The target is Rhombotin-2: MSPLSMALEREPVDEVLQIPPSLLTCGGCQQNIGDRYFLKAIDQYWHEDCLSCDLCGCRLGEVGRRLYYKLGRKLCRRDYLRLFGQDGLCASCDKRIRAYEMTMRVKDKVYHLECFKCAACQKHFCVGDRYLLINSDIVCEQDIYEWTKINGII

The starting design is a 94-residue minibinder: GEDEDEELHLFMLDGKPLKIYLNDGTMKLESDDRELTFSGYEDNPEADAEQALNYMFGENASKNPEFKKIKKKMIKKLKKFLKEEEKEELIIVQ

Here is the predicted structure of the unmutated complex.
Amino acid sequence: MSPLSMALEREPVDEVLQIPPSLLTCGGCQQNIGDRYFLKAIDQYWHEDCLSCDLCGCRLGEVGRRLYYKLGRKLCRRDYLRLFGQDGLCASCDKRIRAYEMTMRVKDKVYHLECFKCAACQKHFCVGDRYLLINSDIVCEQDIYEWTKINGII
Amino acid sequence: GEDEDEELHLFMLDGKPLKIYLNDGTMKLESDDRELTFSGYEDNPEADAEQALNYMFGENASKNPEFKKIKKKMIKKLKKFLKEEEKEELIIVQ
């Protein structure tokens, strides 16, 4: 079941609306809206500058931005994902991968991008580079012999 | 049908396919034995596409002409998603 916040879209409406003046009260500042342009969101009307994220305060009424509404909060995408995103677990560092972070997956293991690197030389891997996955460690083909020796595997 | 859930785009790079999916704001790049995933979190499609390509294919991959068409397509898809998921109404009163 989709969260209610995912059903709220930010979309400009170009049509003229016939609204009684007594209904044009800003949901943010509670003042009358006398501006030529204003926003409609979450069953309320807003000055363009008054529709903001409840957590970080960024403006949500700009074209190309999204409003997420959940549990009484209006949020930007970043803060929505911070509060309600589903986190993963990095196979290398064993720390949370926040829902807003980029990840690299190999087989059944997931890594932060910065953690997807050789355990011996700390270099990142490009597509085509050869490596071995040993438990959760990733080791360059060229470093594998010394790494396994140091770690007591051979 | 449904036109927003998942898209598959195939490109041939060095004889290996690069598959690109976009599903509910999450883009996945799959090639060889790995899959890079991101959600366009910063609302900066160009930077996200560049970072994704550089982490998968090398530090300067996003500037390589071989990836120019792929990068433009990634950016276009991300921008289209952000525009389609906007939840703002601009009401004009005259």

In the starting complex, the binder's fourth strand, residues 34 to 38, pairs with the target strand running from T103 to R105. Its side chains and those of the first helix meet the target's M102, M104, L113, F116 and V127. Farther along, the binder's last strand lies against target residues L17 and Y37 to K40, and two binder loops reach the target's G64, R66 and R77. All structures and binding effects described here are computed estimates that experiments have yet to confirm.

Each variant is made from the best design so far, called the parent, and compared with it. With E35→R/L36→F/E86→R, predicted binding gets much worse. In the parent, E35 forms a salt bridge with the target's R105, L36 rests on M104 and L113, and E86 touches G64. Arginine at 35 would set like charges together, and phenylalanine might crowd the strand, but the variant has no reliable pose in which to check either idea.

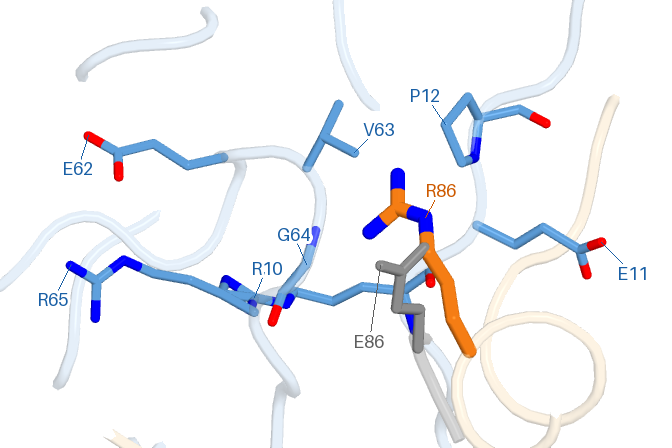
E86→R overlaid on the parent's pose, with the old side chain gray, the new one orange and target residues, including E11, G64 and R65, blue. Throughout, dashed lines are the polar contacts of just the one model drawn; the text counts only contacts that most of the models share.

Next to the parent, the D33→L/S39→W/K87→N variant is predicted to bind far more weakly. Leucine cannot reproduce the aspartate's hydrogen bond to the target's Y131, and tryptophan needs much more room than S39, which only grazes R77 and A99. K87 has no lasting contact to lose. The complex is again too uncertain to single out a cause.

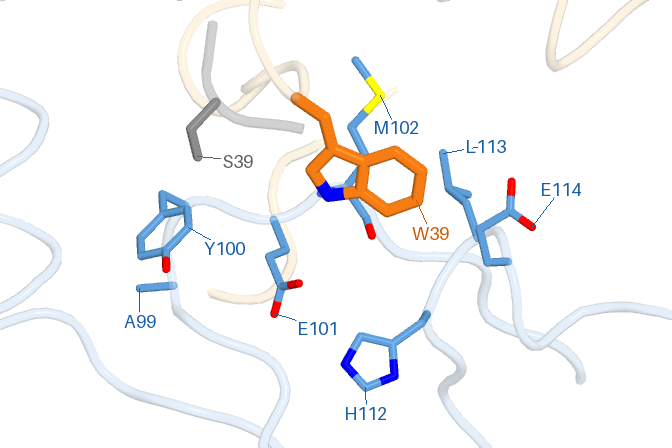
S39→W overlaid on the parent's pose, near target residues A99 to M102 and H112 to E114.

Modeling suggests that, upon R34→E/K87→L/E89→Q, the binder loses much of its affinity, and no dependable pose emerges. K87 and E89 have little or no contact with the target, whereas R34 lies against M104, F116 and V127 and hydrogen-bonds to the backbone of F125 and C126. A carboxylate would plausibly be uncomfortable among those nonpolar groups, although that substitution is not tested alone.

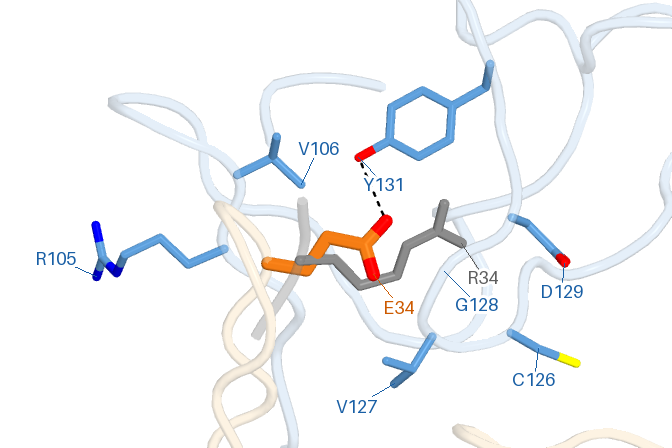
R34→E beside target residues R105, V106, C126 to D129 and Y131.

When S31→R is introduced, the modeled complex is essentially no different in strength. The longer side chain, on the third strand, settles against the target's V127, and the binder's D43 gains a salt bridge with R65. However, the binder's D32 loses its hold on V127 and G128, so gains and losses may cancel. The starting design remains the parent.

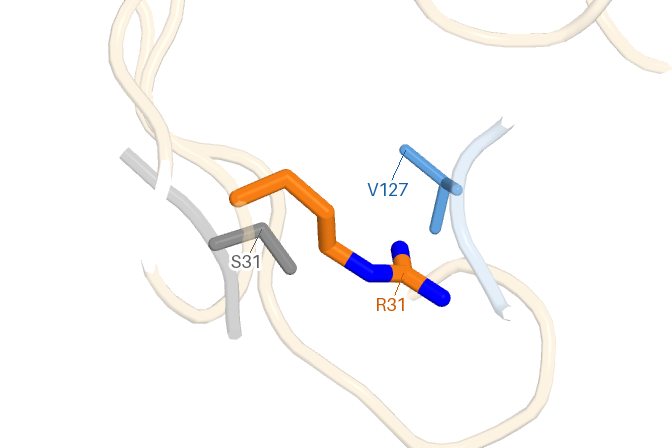
S31→R beside the target's V127.

As for Y41→N, predicted binding gets better. The loop tyrosine lies against the target's R77, while the asparagine makes no steady contact. The binder shifts, bringing its E42 and D43 into salt bridges with the target's R65, and E42 also hydrogen-bonds to the backbone of R66. The benefit thus seems indirect: removing the ring may let the acidic loop reach a basic surface. This variant becomes the parent.

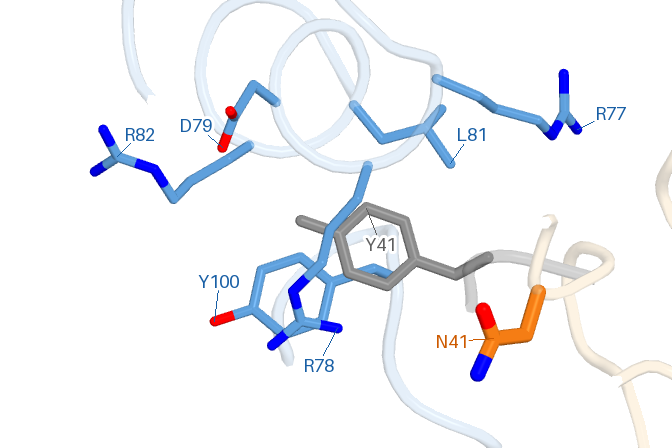
Y41→N near target residues R77, R78, L81 and Y100.

Compared with this new parent, the Q51→E variant is expected to bind about equally well. Glutamine and glutamate have nearly the same shape, and either one rests on the target's M102 from the first helix. The contact appears indifferent to the added charge, and Q51 is kept.

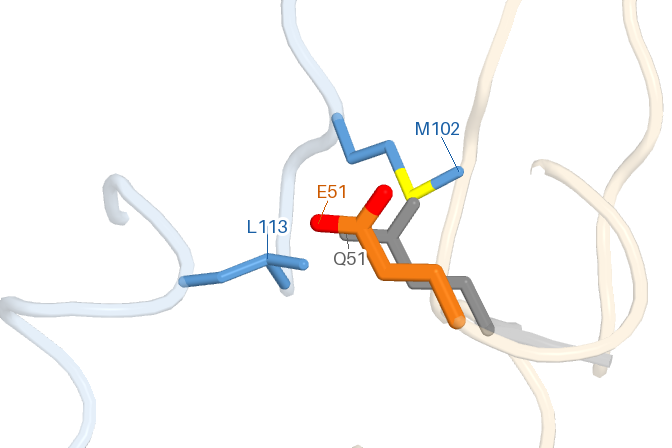
Q51→E with the target's M102 and L113.

The calculations suggest that D24→Y/D43→R/E85→N costs the binder affinity. Position 24 gives up a backbone hydrogen bond to the target's R77 and merely brushes Y80, while the previously free position 85 just reaches L67. Arginine at 43 loses the salt bridge to R65, and as the pose shifts, the binder's E42 leaves R65 and R66 for R77. Undoing the acidic loop's pairing with R65 is a likely contributor, though the three effects cannot be separated.

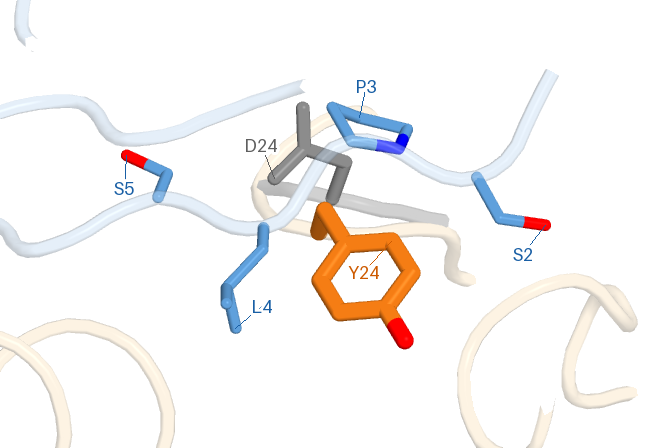
D24→Y with the parent overlaid on the variant's pose, near target residues S2 to S5.

When E35→Y is introduced, the predicted complex is weaker. The backbone pairing with the target's R105 survives, and the ring lies against that arginine, but the salt bridge is gone. The binder's D33 also stops packing on Y131, and its F81 loses a backbone hydrogen bond to R66. Aromatic contact seems a poor replacement for an opposite charge here, consistent with the earlier variant carrying E35→R.

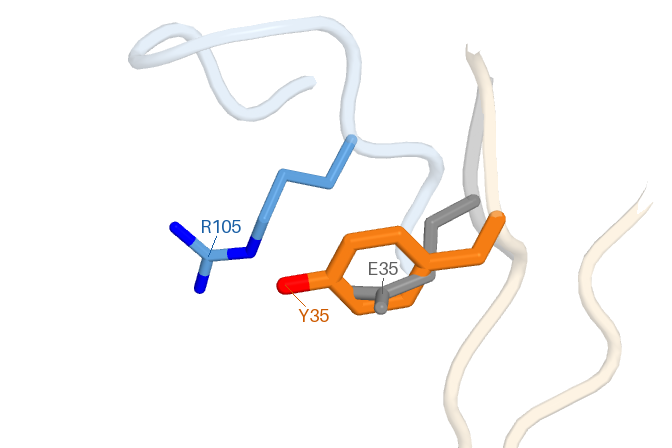
E35→Y beside the target's R105.

With Y55→I, predicted binding stays about where it was. The tyrosine, in the first helix, touches the target's L113 and H124 and hydrogen-bonds to E114. Isoleucine keeps only the L113 contact, but a shift in pose brings the binder's M56 onto M104. The ring and hydroxyl therefore look dispensable, perhaps because nearby nonpolar packing compensates. The parent is unchanged.

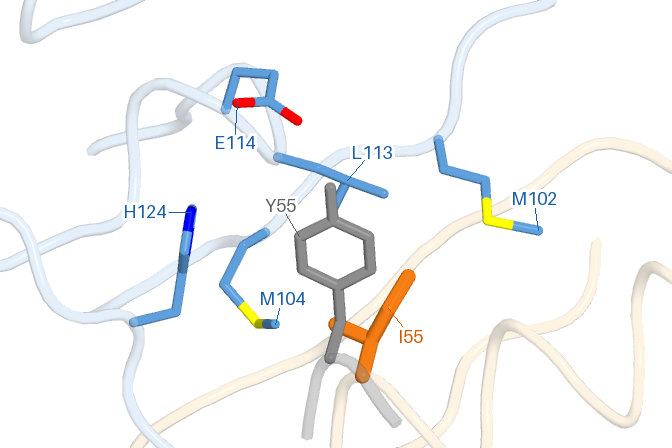
Y55→I with target residues M104, L113, E114 and H124.

The R34→M variant is likewise predicted to bind about as well as the parent. Methionine forfeits the hydrogen bond to the backbone of the target's C126, yet keeps M104, F116 and V127 and adds packing against F125, C126 and Y131. A long, flexible chain that covers this patch apparently serves without a positive charge. With no clear gain, R34 stays.

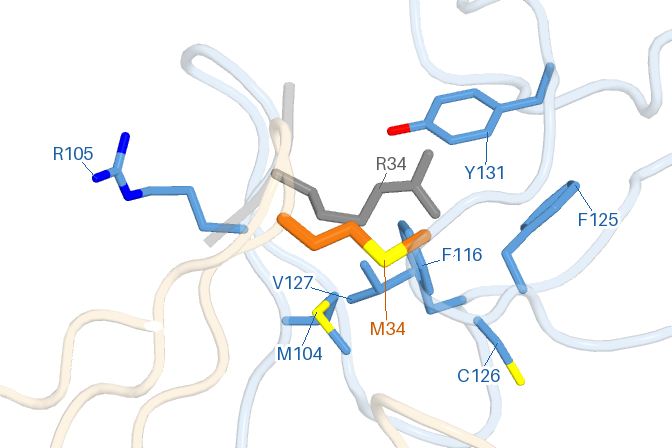
R34→M among target residues M104, F116, F125, C126, V127 and Y131.

Modeling suggests that, upon T37→F, the binder retains its affinity. Both residues hydrogen-bond to the target's T103 backbone to backbone, an interaction that needs no particular side chain. The ring adds contact with R105 to no evident benefit, and the substitution is not carried forward.

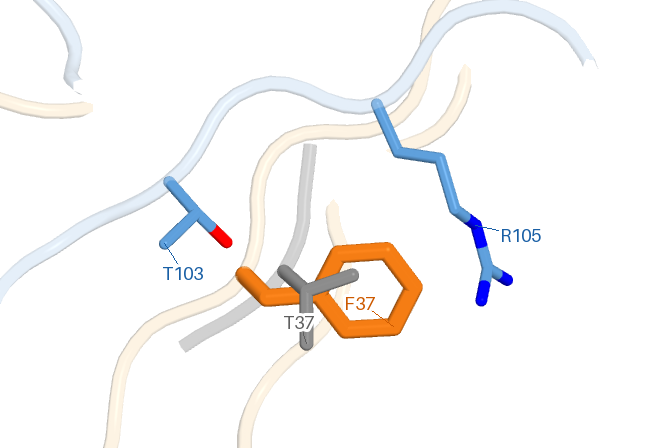
T37→F beside the target's T103 and R105.

When F38→S/Y55→A/L82→Y is introduced, the modeled complex is tighter. Although smaller, S38 still touches the target's M102 and A55 still touches L113. On the second helix, Y82 lies against G64, R66 and R77, where leucine hardly reached the target. The binder's T26 and S39 gain hydrogen bonds to R77, and S39 another to the backbone of A99, while its D48 leaves M102 and its F81 leaves R77. Trimming two rings and adding one elsewhere may seat the binder better, but the credit belongs to the set, and all three pass into the new parent.

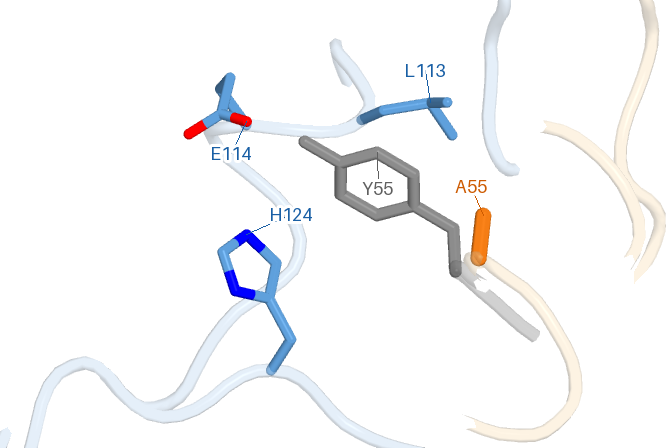
Y55→A near target residues L113, E114 and H124.

In the case of E42→D/Q51→D/F81→Q, predicted binding gets much worse. E42 spans the target's R65 and R77, forming a salt bridge with R65 and hydrogen bonds to the backbone of R66 and R77. Aspartate, one methylene shorter, scarcely reaches R65. Q81 loses the phenylalanine's packing and backbone hydrogen bond at R66, whereas D51 still meets M102. The pose shifts, pulling the binder's Y82 off R77 and placing its E89 near the like-charged E9 of the target. The loss probably centers on the arginine-rich surface, with the individual shares unknown.

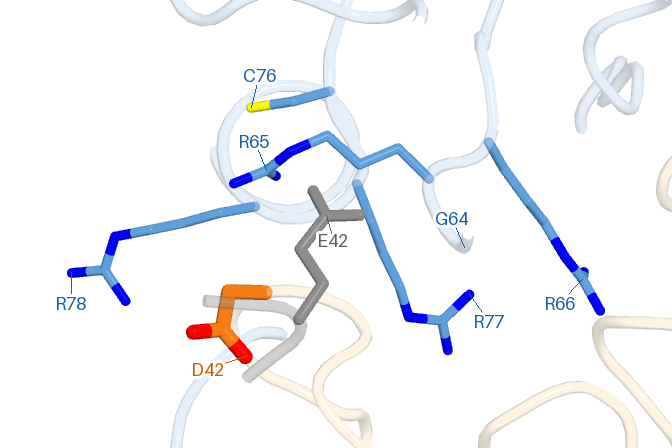
E42→D among target residues G64 to R66 and C76 to R78.

Next to the parent, the D32→E/S39→P/E89→M variant is predicted to bind better. Proline, just past the fourth strand, keeps the backbone hydrogen bond to the target's R77 and trades serine's bond to A99 for packing along A99, Y100, E101 and M102. E32 gives up the aspartate's contacts with V127 and G128, and position 89 stays free. In the shifted pose, the binder's R34, E35 and L90 gain packing on F125, R105 and K40, respectively. Proline's snug fit is an appealing explanation, though not an isolated one, and this variant becomes the parent.

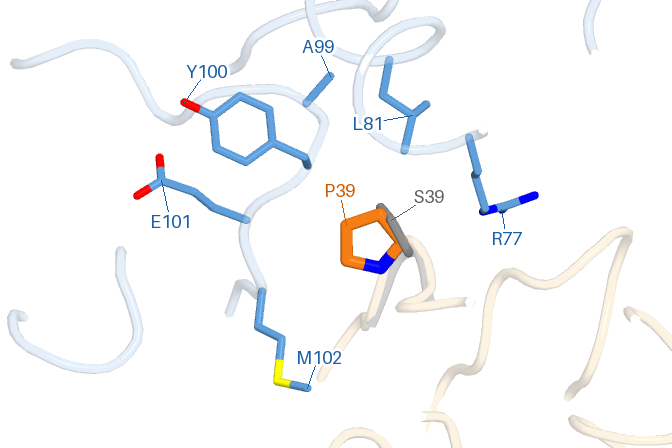
S39→P with target residues R77, L81 and A99 to M102.

The model suggests that, upon P39→M, the binder loses affinity. The backbone hydrogen bond to the target's R77 persists, but methionine contacts L81 in place of the A99 to M102 stretch, and the binder's E42 loses its bond to the backbone of R66. This single substitution supports the view that the compact, rigid ring suits the spot better than a long nonpolar chain. Proline is kept.

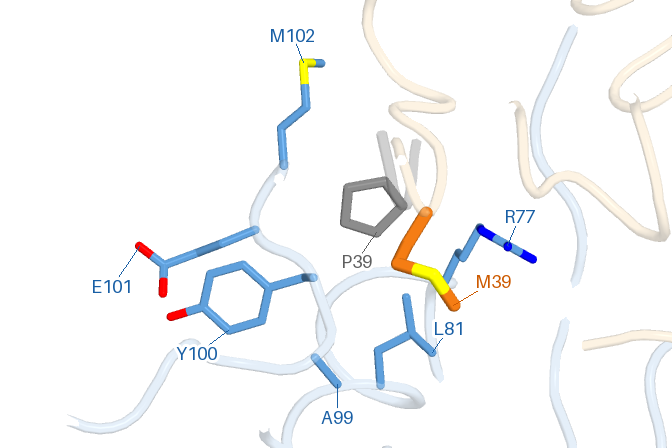
P39→M with target residues R77, L81 and A99 to M102.

The best design overall carries D32→E/F38→S/S39→P/Y41→N/Y55→A/L82→Y/E89→M. Its interface is modeled with confidence, and it is predicted to bind far better than the starting design: GEDEDEELHLFMLDGKPLKIYLNDGTMKLESEDRELTSPGNEDNPEADAEQALNAMFGENASKNPEFKKIKKKMIKKLKKFYKEEEKEMLIIVQ

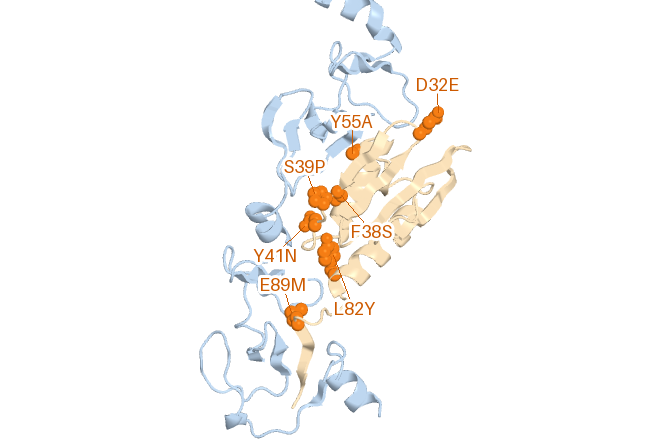
The final complex, with the target pale blue, the binder pale orange and side chains that differ from the start as orange spheres.

The predictions favor a binder whose fourth strand pairs with the target's T103 and R105, with glutamate at 35 to meet R105. Beside it, a long side chain at 34, arginine or methionine, covers M104, F116 and V127, supported by L36 and M56. Binder positions 37, 51 and 55 tolerate some change, and small residues suffice at 38 and 55 in the company of Y82. The binder's last strand also pairs with the target's E15 and L17, although those contacts are not directly tested.

On the target's R65, R66 and R77 surface, the favored arrangement is glutamate at 42, aspartate at 43 and aromatic residues at 81 and 82, with asparagine rather than tyrosine at 41. Proline at 39 fits against the neighboring A99 to M102 loop. The predictions argue against trading the acid at 35 for tyrosine or placing a long side chain at 39. Less certainly, since the evidence comes from combined substitutions, they also disfavor an acid at 34, a shorter side chain at 42, loss of the ring at 81, and positive charges at 35 or 43 facing the target's arginines.